Mutating a nanobody against PemK

The target is the bacterial growth inhibitor PemK: MGRLSGTIHPTLYGGDRRLDGQLKRGSVVTVAALGDYGKLRPAVVVQSDFFREHPSITLCLITSDLRDTPRFRLTVHPSPENGLQRPSQIMVDKIMTVSRDKMRDVIGRLDDKTMVEVNRTLALWVVLVNLLLPHC

The starting binder is a nanobody (VHH), with both chains numbered sequentially: QVQLQESGGGLVQPGGSLRLSCAASGDISSIVTAGWYRQSPGKQRELVATILRSGETYHVYSVKGRFTISRENAKNAWYLQMNSLKPEDTGVYYCHAILRTWTRSWGQGTQVTVSS

Folding the sequences together gives this model.
Amino acid sequence: MGRLSGTIHPTLYGGDRRLDGQLKRGSVVTVAALGDYGKLRPAVVVQSDFFREHPSITLCLITSDLRDTPRFRLTVHPSPENGLQRPSQIMVDKIMTVSRDKMRDVIGRLDDKTMVEVNRTLALWVVLVNLLLPHC
Amino acid sequence: QVQLQESGGGLVQPGGSLRLSCAASGDISSIVTAGWYRQSPGKQRELVATILRSGETYHVYSVKGRFTISRENAKNAWYLQMNSLKPEDTGVYYCHAILRTWTRSWGQGTQVTVSS
């Protein structure tokens, strides 16, 4: 009698136009700046899979313009699995929510170790865990 | 620069099958992902399926179990096997590649029409 507890019915958020069920938190995707005509930007999905039927998707941008800002950027090296072509950084401070129509392509996925670091950095960025020193 | 050319479109009855082919030429090594998009009447182009450099595939939910993307590296080609076609699959199908410069390359499009 145990139904799929915690599973959202596929049609709750606007029918069957959602991406492949293999799209998950940690997928590396491209985002179009101006429909399909503009420059694509790589990004990692950070939205909980619980909300996979939602018409919007929340992601962090990825850049190959490397900077020494380790508090909110995570360095990722290219691999066949993640689809990146050069050393890159996940910019946790560039978290954004877009319509799923703006997310066009899946190019890979990040490994679990990297996603643990993303989770921790996001928790700091949005103050879900108070790891900052208190002001006296 | 990458050039893409589709073939295999046509008219088919509901429940029928088609196989689309995409031939790539030019700077093949610059291709990061290969895939297929479609444009239904009155809609924007939408992703149908993609195949990654690792060989992993992704299909949108509406075609999962019916369509299969595959790649033949020796021919610089990829394919979309479309089974159990429905009228809502009607549209122009484009082969598509993401290049390492984070730009797209598109084919010219091939019409697929599913009607009785």

All structures and changes in binding described here are predicted by computation, not measured.

1. Q: What does R104E, in the binder's CDR3, do to the starting design? A: Predicted affinity increases. Binder Arg104 forms salt bridges with target Asp36 and Asp105 but sits near the target's own Arg104. Glutamate trades those bridges for one with that arginine, probably relieving repulsion, and still packs against target Leu40. The pose shifts, bringing binder Thr33 and Thr50 against target Asp105 and binder Ile98 against target Thr30. This variant becomes the parent, the design on which further mutations are made.

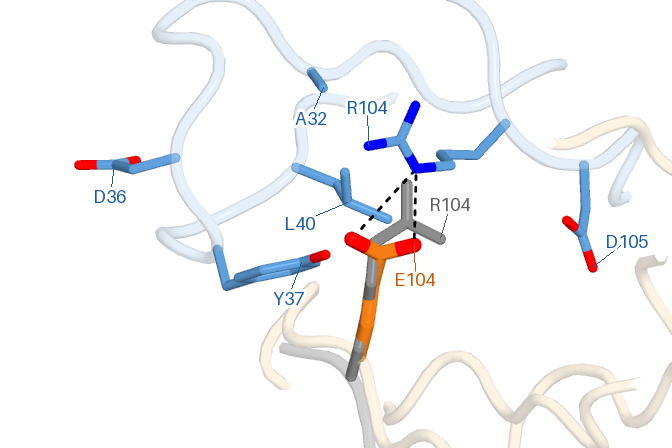
R104E, with the old side chain gray, the new one orange, and target residues including Asp36, Arg104 and Asp105 blue. Dashes in these pictures mark polar contacts in a single prediction; only those that persist from model to model count as bonds in the text.

2. Q: How does E56D in CDR2 compare with the parent? A: Predicted affinity is essentially unchanged. In the current pose neither acid holds a steady contact with PemK, so shortening the side chain probably matters little. The parent stays.

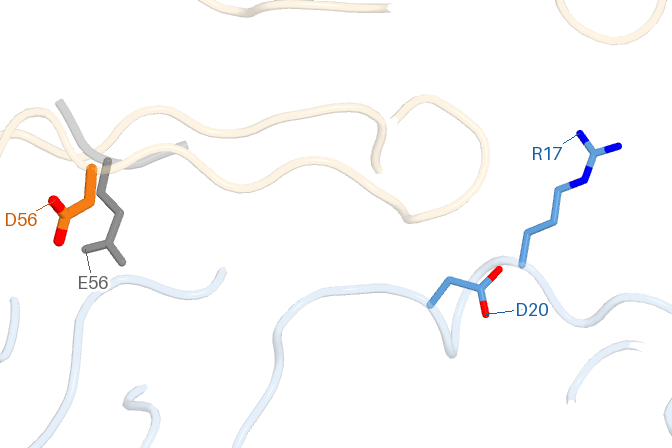
E56D, with target Arg17 and Asp20.

3. Q: What follows from V32T in CDR1? A: The calculation disfavors it. Valine rests against target Gln85, which the more polar threonine only grazes. The pose shifts: binder Tyr37 and Leu47 gain contacts around target Arg104 and Asp105, but binder Arg100 leaves Gln85 and binder Thr33 loses its hydrogen bond to Asp105. The cost may lie in this wider rearrangement. Val32 is kept.

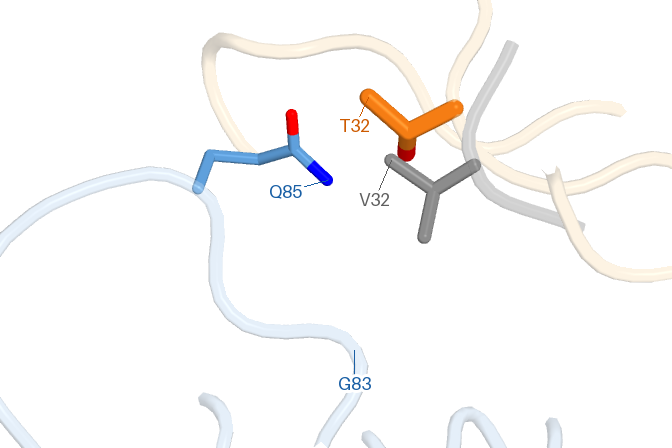
V32T, with target Gly83 and Gln85.

4. Q: How does T50N in CDR2 fare? A: It is favored by the calculation. Asparagine keeps threonine's packing against target Asp105 and adds a hydrogen bond to the backbone of target Val106, plausibly because its amide reaches farther than a hydroxyl. As the pose adjusts, binder Tyr37 bonds to the backbone of Asp105 and binder Gln44 meets target Asp101. This is the new parent.

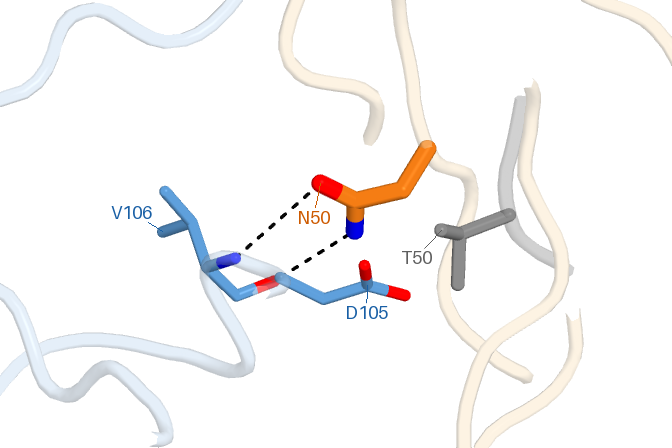
T50N, with target Asp105 and Val106.

5. Q: What is the effect of H96E in CDR3? A: Predicted affinity decreases sharply. The parent's histidine hydrogen-bonds to target Asp105, whereas the variant cannot be placed on PemK with confidence. Glutamate would likely remove a hydrogen-bond donor and set one negative charge beside another. His96 stays.

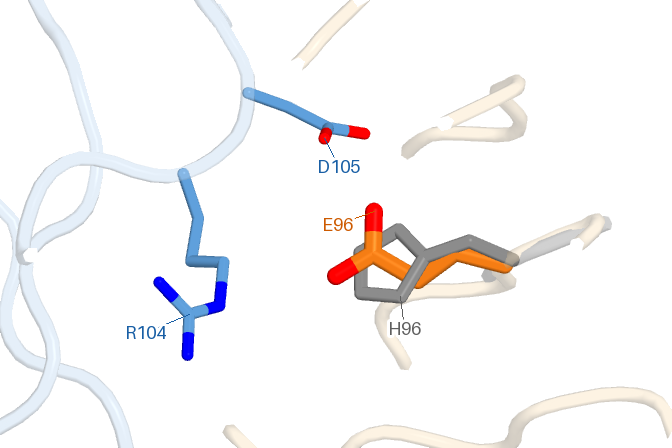
H96E laid onto the parent's pose, with target Arg104 and Asp105.

6. Q: What happens with I98A, also in CDR3? A: The calculation strongly disfavors it. Isoleucine lies against target Thr30, Leu40 and Asp105, while alanine only skims the last two, presumably leaving a gap where nonpolar bulk is needed. Hydrogen bonds from binder Thr57 and His59 to target Leu19 and Asp20 also disappear. The parent is retained.

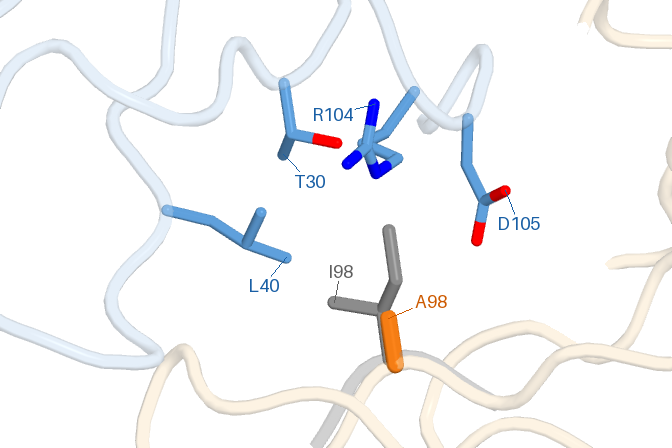
I98A, with target Thr30, Leu40 and Asp105.

7. Q: What does Y58H do in CDR2? A: Predicted affinity decreases. Tyrosine packs against target Gln22, Leu23 and Val106. Histidine adds a hydrogen bond to Gln22 but loses Leu23, and binder Thr57 loses its backbone bond to target Leu19. Broad aromatic coverage seems to be worth more here than the added polar contact. Tyr58 remains.

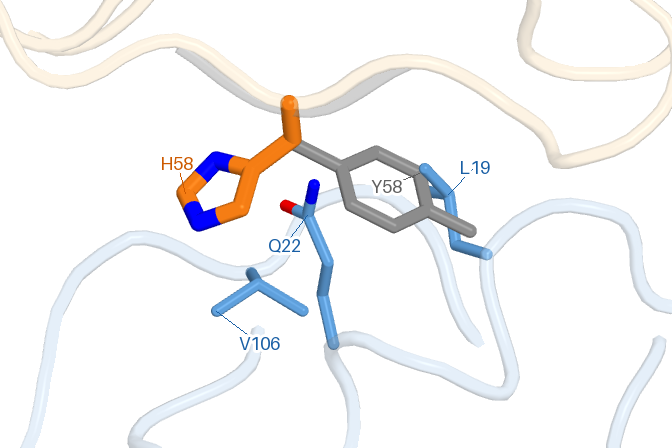
Y58H, with the parent laid onto the new pose, beside target Leu19, Gln22 and Val106.

8. Q: How do A34R, E56P, H96Y and I98T, spread across the three CDRs, perform together? A: The set is heavily disfavored by the calculation, and no reliable pose emerges. In the parent, Ala34 and Glu56 hardly reach PemK, while His96 bonds to target Asp105 and Ile98 covers target Thr30 and Leu40. Rounds 5 and 6 make the latter two positions likely suspects, but no single mutation can be blamed. All are discarded.

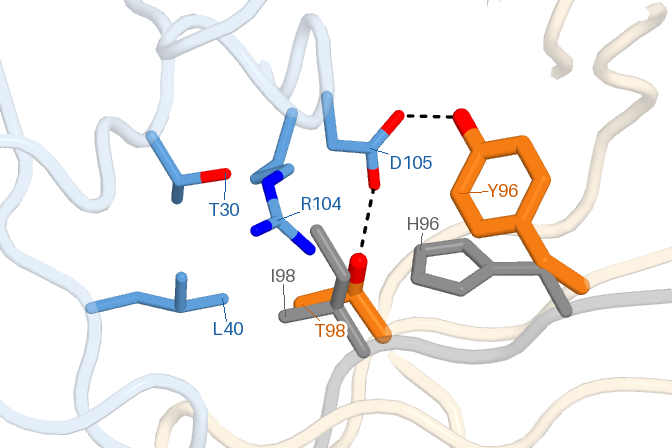
I98T and H96Y, with target Thr30, Leu40, Arg104 and Asp105.

9. Q: What about A34S in CDR1? A: The calculation shows no clear preference. Alanine and serine are both small and only brush target Asp105, so the added hydroxyl apparently finds no useful partner. The parent stays.

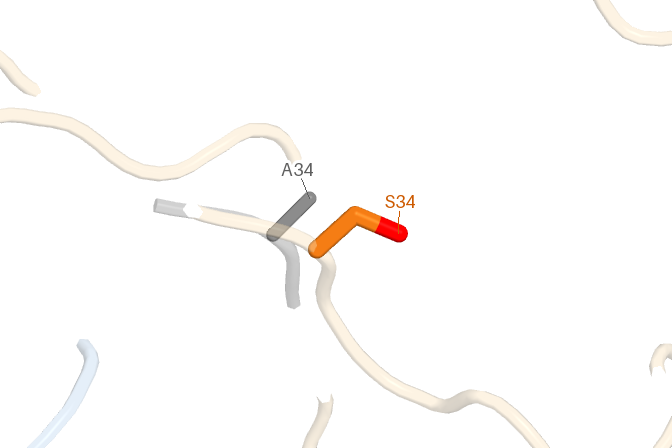
A34S, with no target residue close enough to be drawn.

10. Q: What results from T57R in CDR2 with I98G, W102Y and T103Q in CDR3? A: Together they decrease predicted affinity. Arg57 keeps the backbone bonds to target Leu19 and Gly21 and adds a salt bridge with target Asp20, while position 103 remains peripheral. Gly98, however, gives up target Thr30 and Leu40. Tyr102 preserves tryptophan's backbone bond to Leu40 but exchanges target Ile107 for Arg86. Reduced nonpolar packing is a plausible cause, although the individual effects cannot be separated. The parent is unchanged.

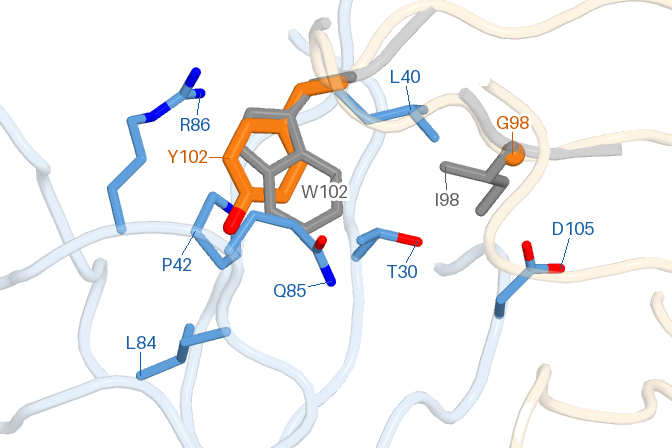
W102Y and I98G, with target Thr30, Leu40, Pro42, Gln85 and Arg86.

11. Q: How does the design respond to G55Y in CDR2? A: Predicted affinity stays about level. Even with a large ring, this position makes only glancing contact with target Leu19, suggesting that the added bulk lies outside the interface. Gly55 is kept.

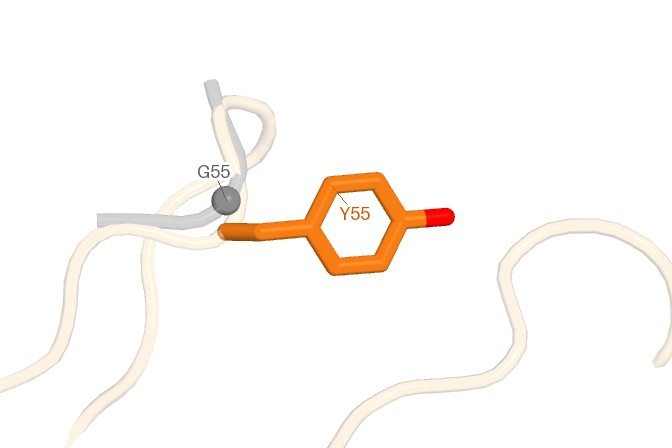
G55Y, with no target residue near enough to be shown.

12. Q: What comes of combining V32I in CDR1, L52V in CDR2, and R100E and T103R in CDR3? A: Predicted affinity increases. Arg103 hydrogen-bonds to the backbone of target Tyr37, whereas threonine only grazed target Gly38. Val52 still packs against target Ile107 and Glu100 against target Gln85, though Ile32 has less contact with Gln85 than valine did. Binder Lys64 gains a bond to the backbone of target Leu19, while binder Thr57 and His59 lose their bonds to that part of PemK. This round cannot assign credit to any one mutation, and all four pass into the new parent.

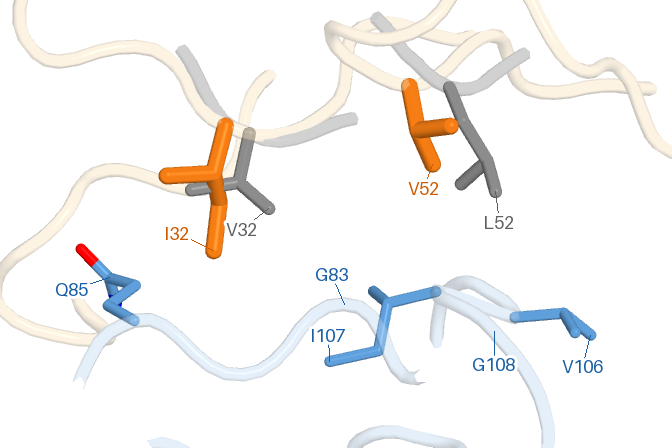
L52V and V32I, with target Gln85, Val106 and Ile107.

13. Q: Where does T57S in CDR2 leave the design? A: Predicted affinity is much the same. Threonine now only skims target Arg18, and serine is similarly loose near target Gly14, Leu19 and Asp20. The pose shifts and binder Tyr58 leaves target Gln22, without evident cost. The parent stays.

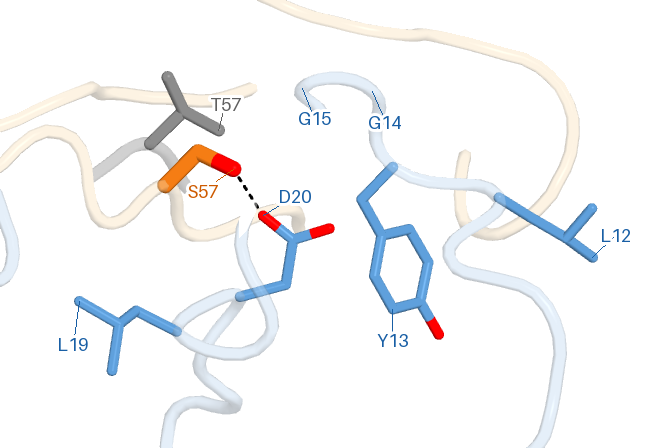
T57S, with target Gly14, Leu19 and Asp20.

14. Q: What does E100R, restoring the original CDR3 residue, do? A: It is disfavored by the calculation. Glutamate packs against target Gln85, while arginine hydrogen-bonds to it, as does binder Arg53 in this variant. The local contacts therefore do not explain the decrease, though binder Tyr58 and Lys64 lose their contacts with target Gln22 and Leu19, respectively. This single reversal suggests that Glu100 contributes to the gain in round 12, and it is retained.

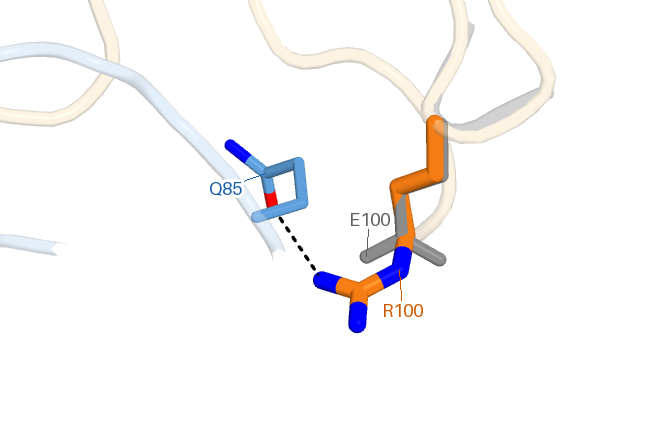
E100R, with target Gln85.

15. Q: What is the outcome of Y58N in CDR2? A: Predicted affinity decreases. Tyrosine spans target Gly21, Gln22 and Val106, whereas asparagine scarcely reaches Val106. Binder Lys64 also loses its bond to target Leu19. As with histidine, a smaller and more polar side chain seems unable to cover this surface. The parent is kept.

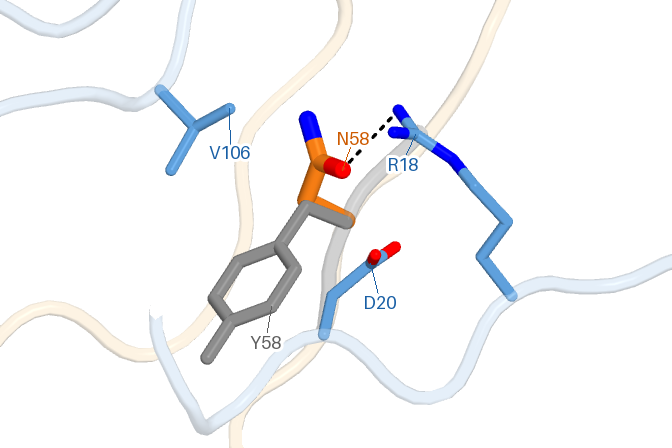
Y58N, with the parent laid onto the new pose, beside target Arg18, Asp20 and Val106.

The best design comes from round 12 and carries V32I, T50N, L52V, R100E, T103R and R104E. Its modelled interface is confident, and its predicted affinity is far higher than that of the starting design.

Its sequence is: QVQLQESGGGLVQPGGSLRLSCAASGDISSIITAGWYRQSPGKQRELVANIVRSGETYHVYSVKGRFTISRENAKNAWYLQMNSLKPEDTGVYYCHAILETWRESWGQGTQVTVSS

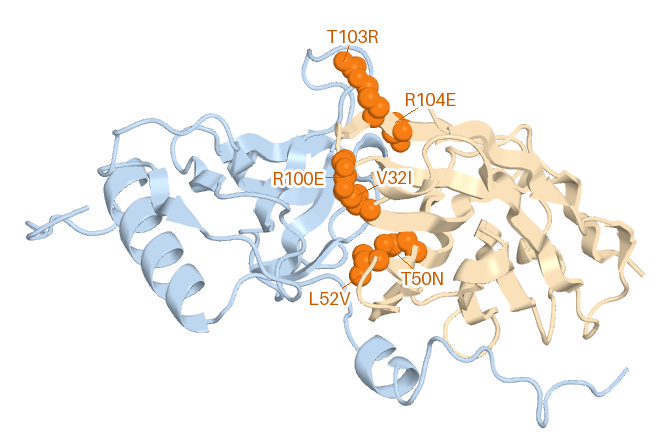
The final complex, with PemK pale blue, the binder pale orange and side chains that differ from the start as orange spheres.

The predictions favor a binder that surrounds target Asp105 with neutral hydrogen-bonding side chains: Thr33, Tyr37 and His96, with Asn50 reaching the adjacent Val106 backbone. They also favor nonpolar bulk from binder Ile98 and Trp102 over target Thr30 and Leu40, although Trp102 is never mutated alone, and a large aromatic at binder position 58 against target Gln22 and Val106. Glutamate is preferred to arginine at binder position 104, facing target Arg104, and at position 100, beside target Gln85. Binder positions 34, 55, 56 and 57 tolerate the single mutations tried, with no predicted gain. The changes to avoid, by these calculations, are an acid at binder position 96, smaller side chains at 58 or 98, and threonine at 32.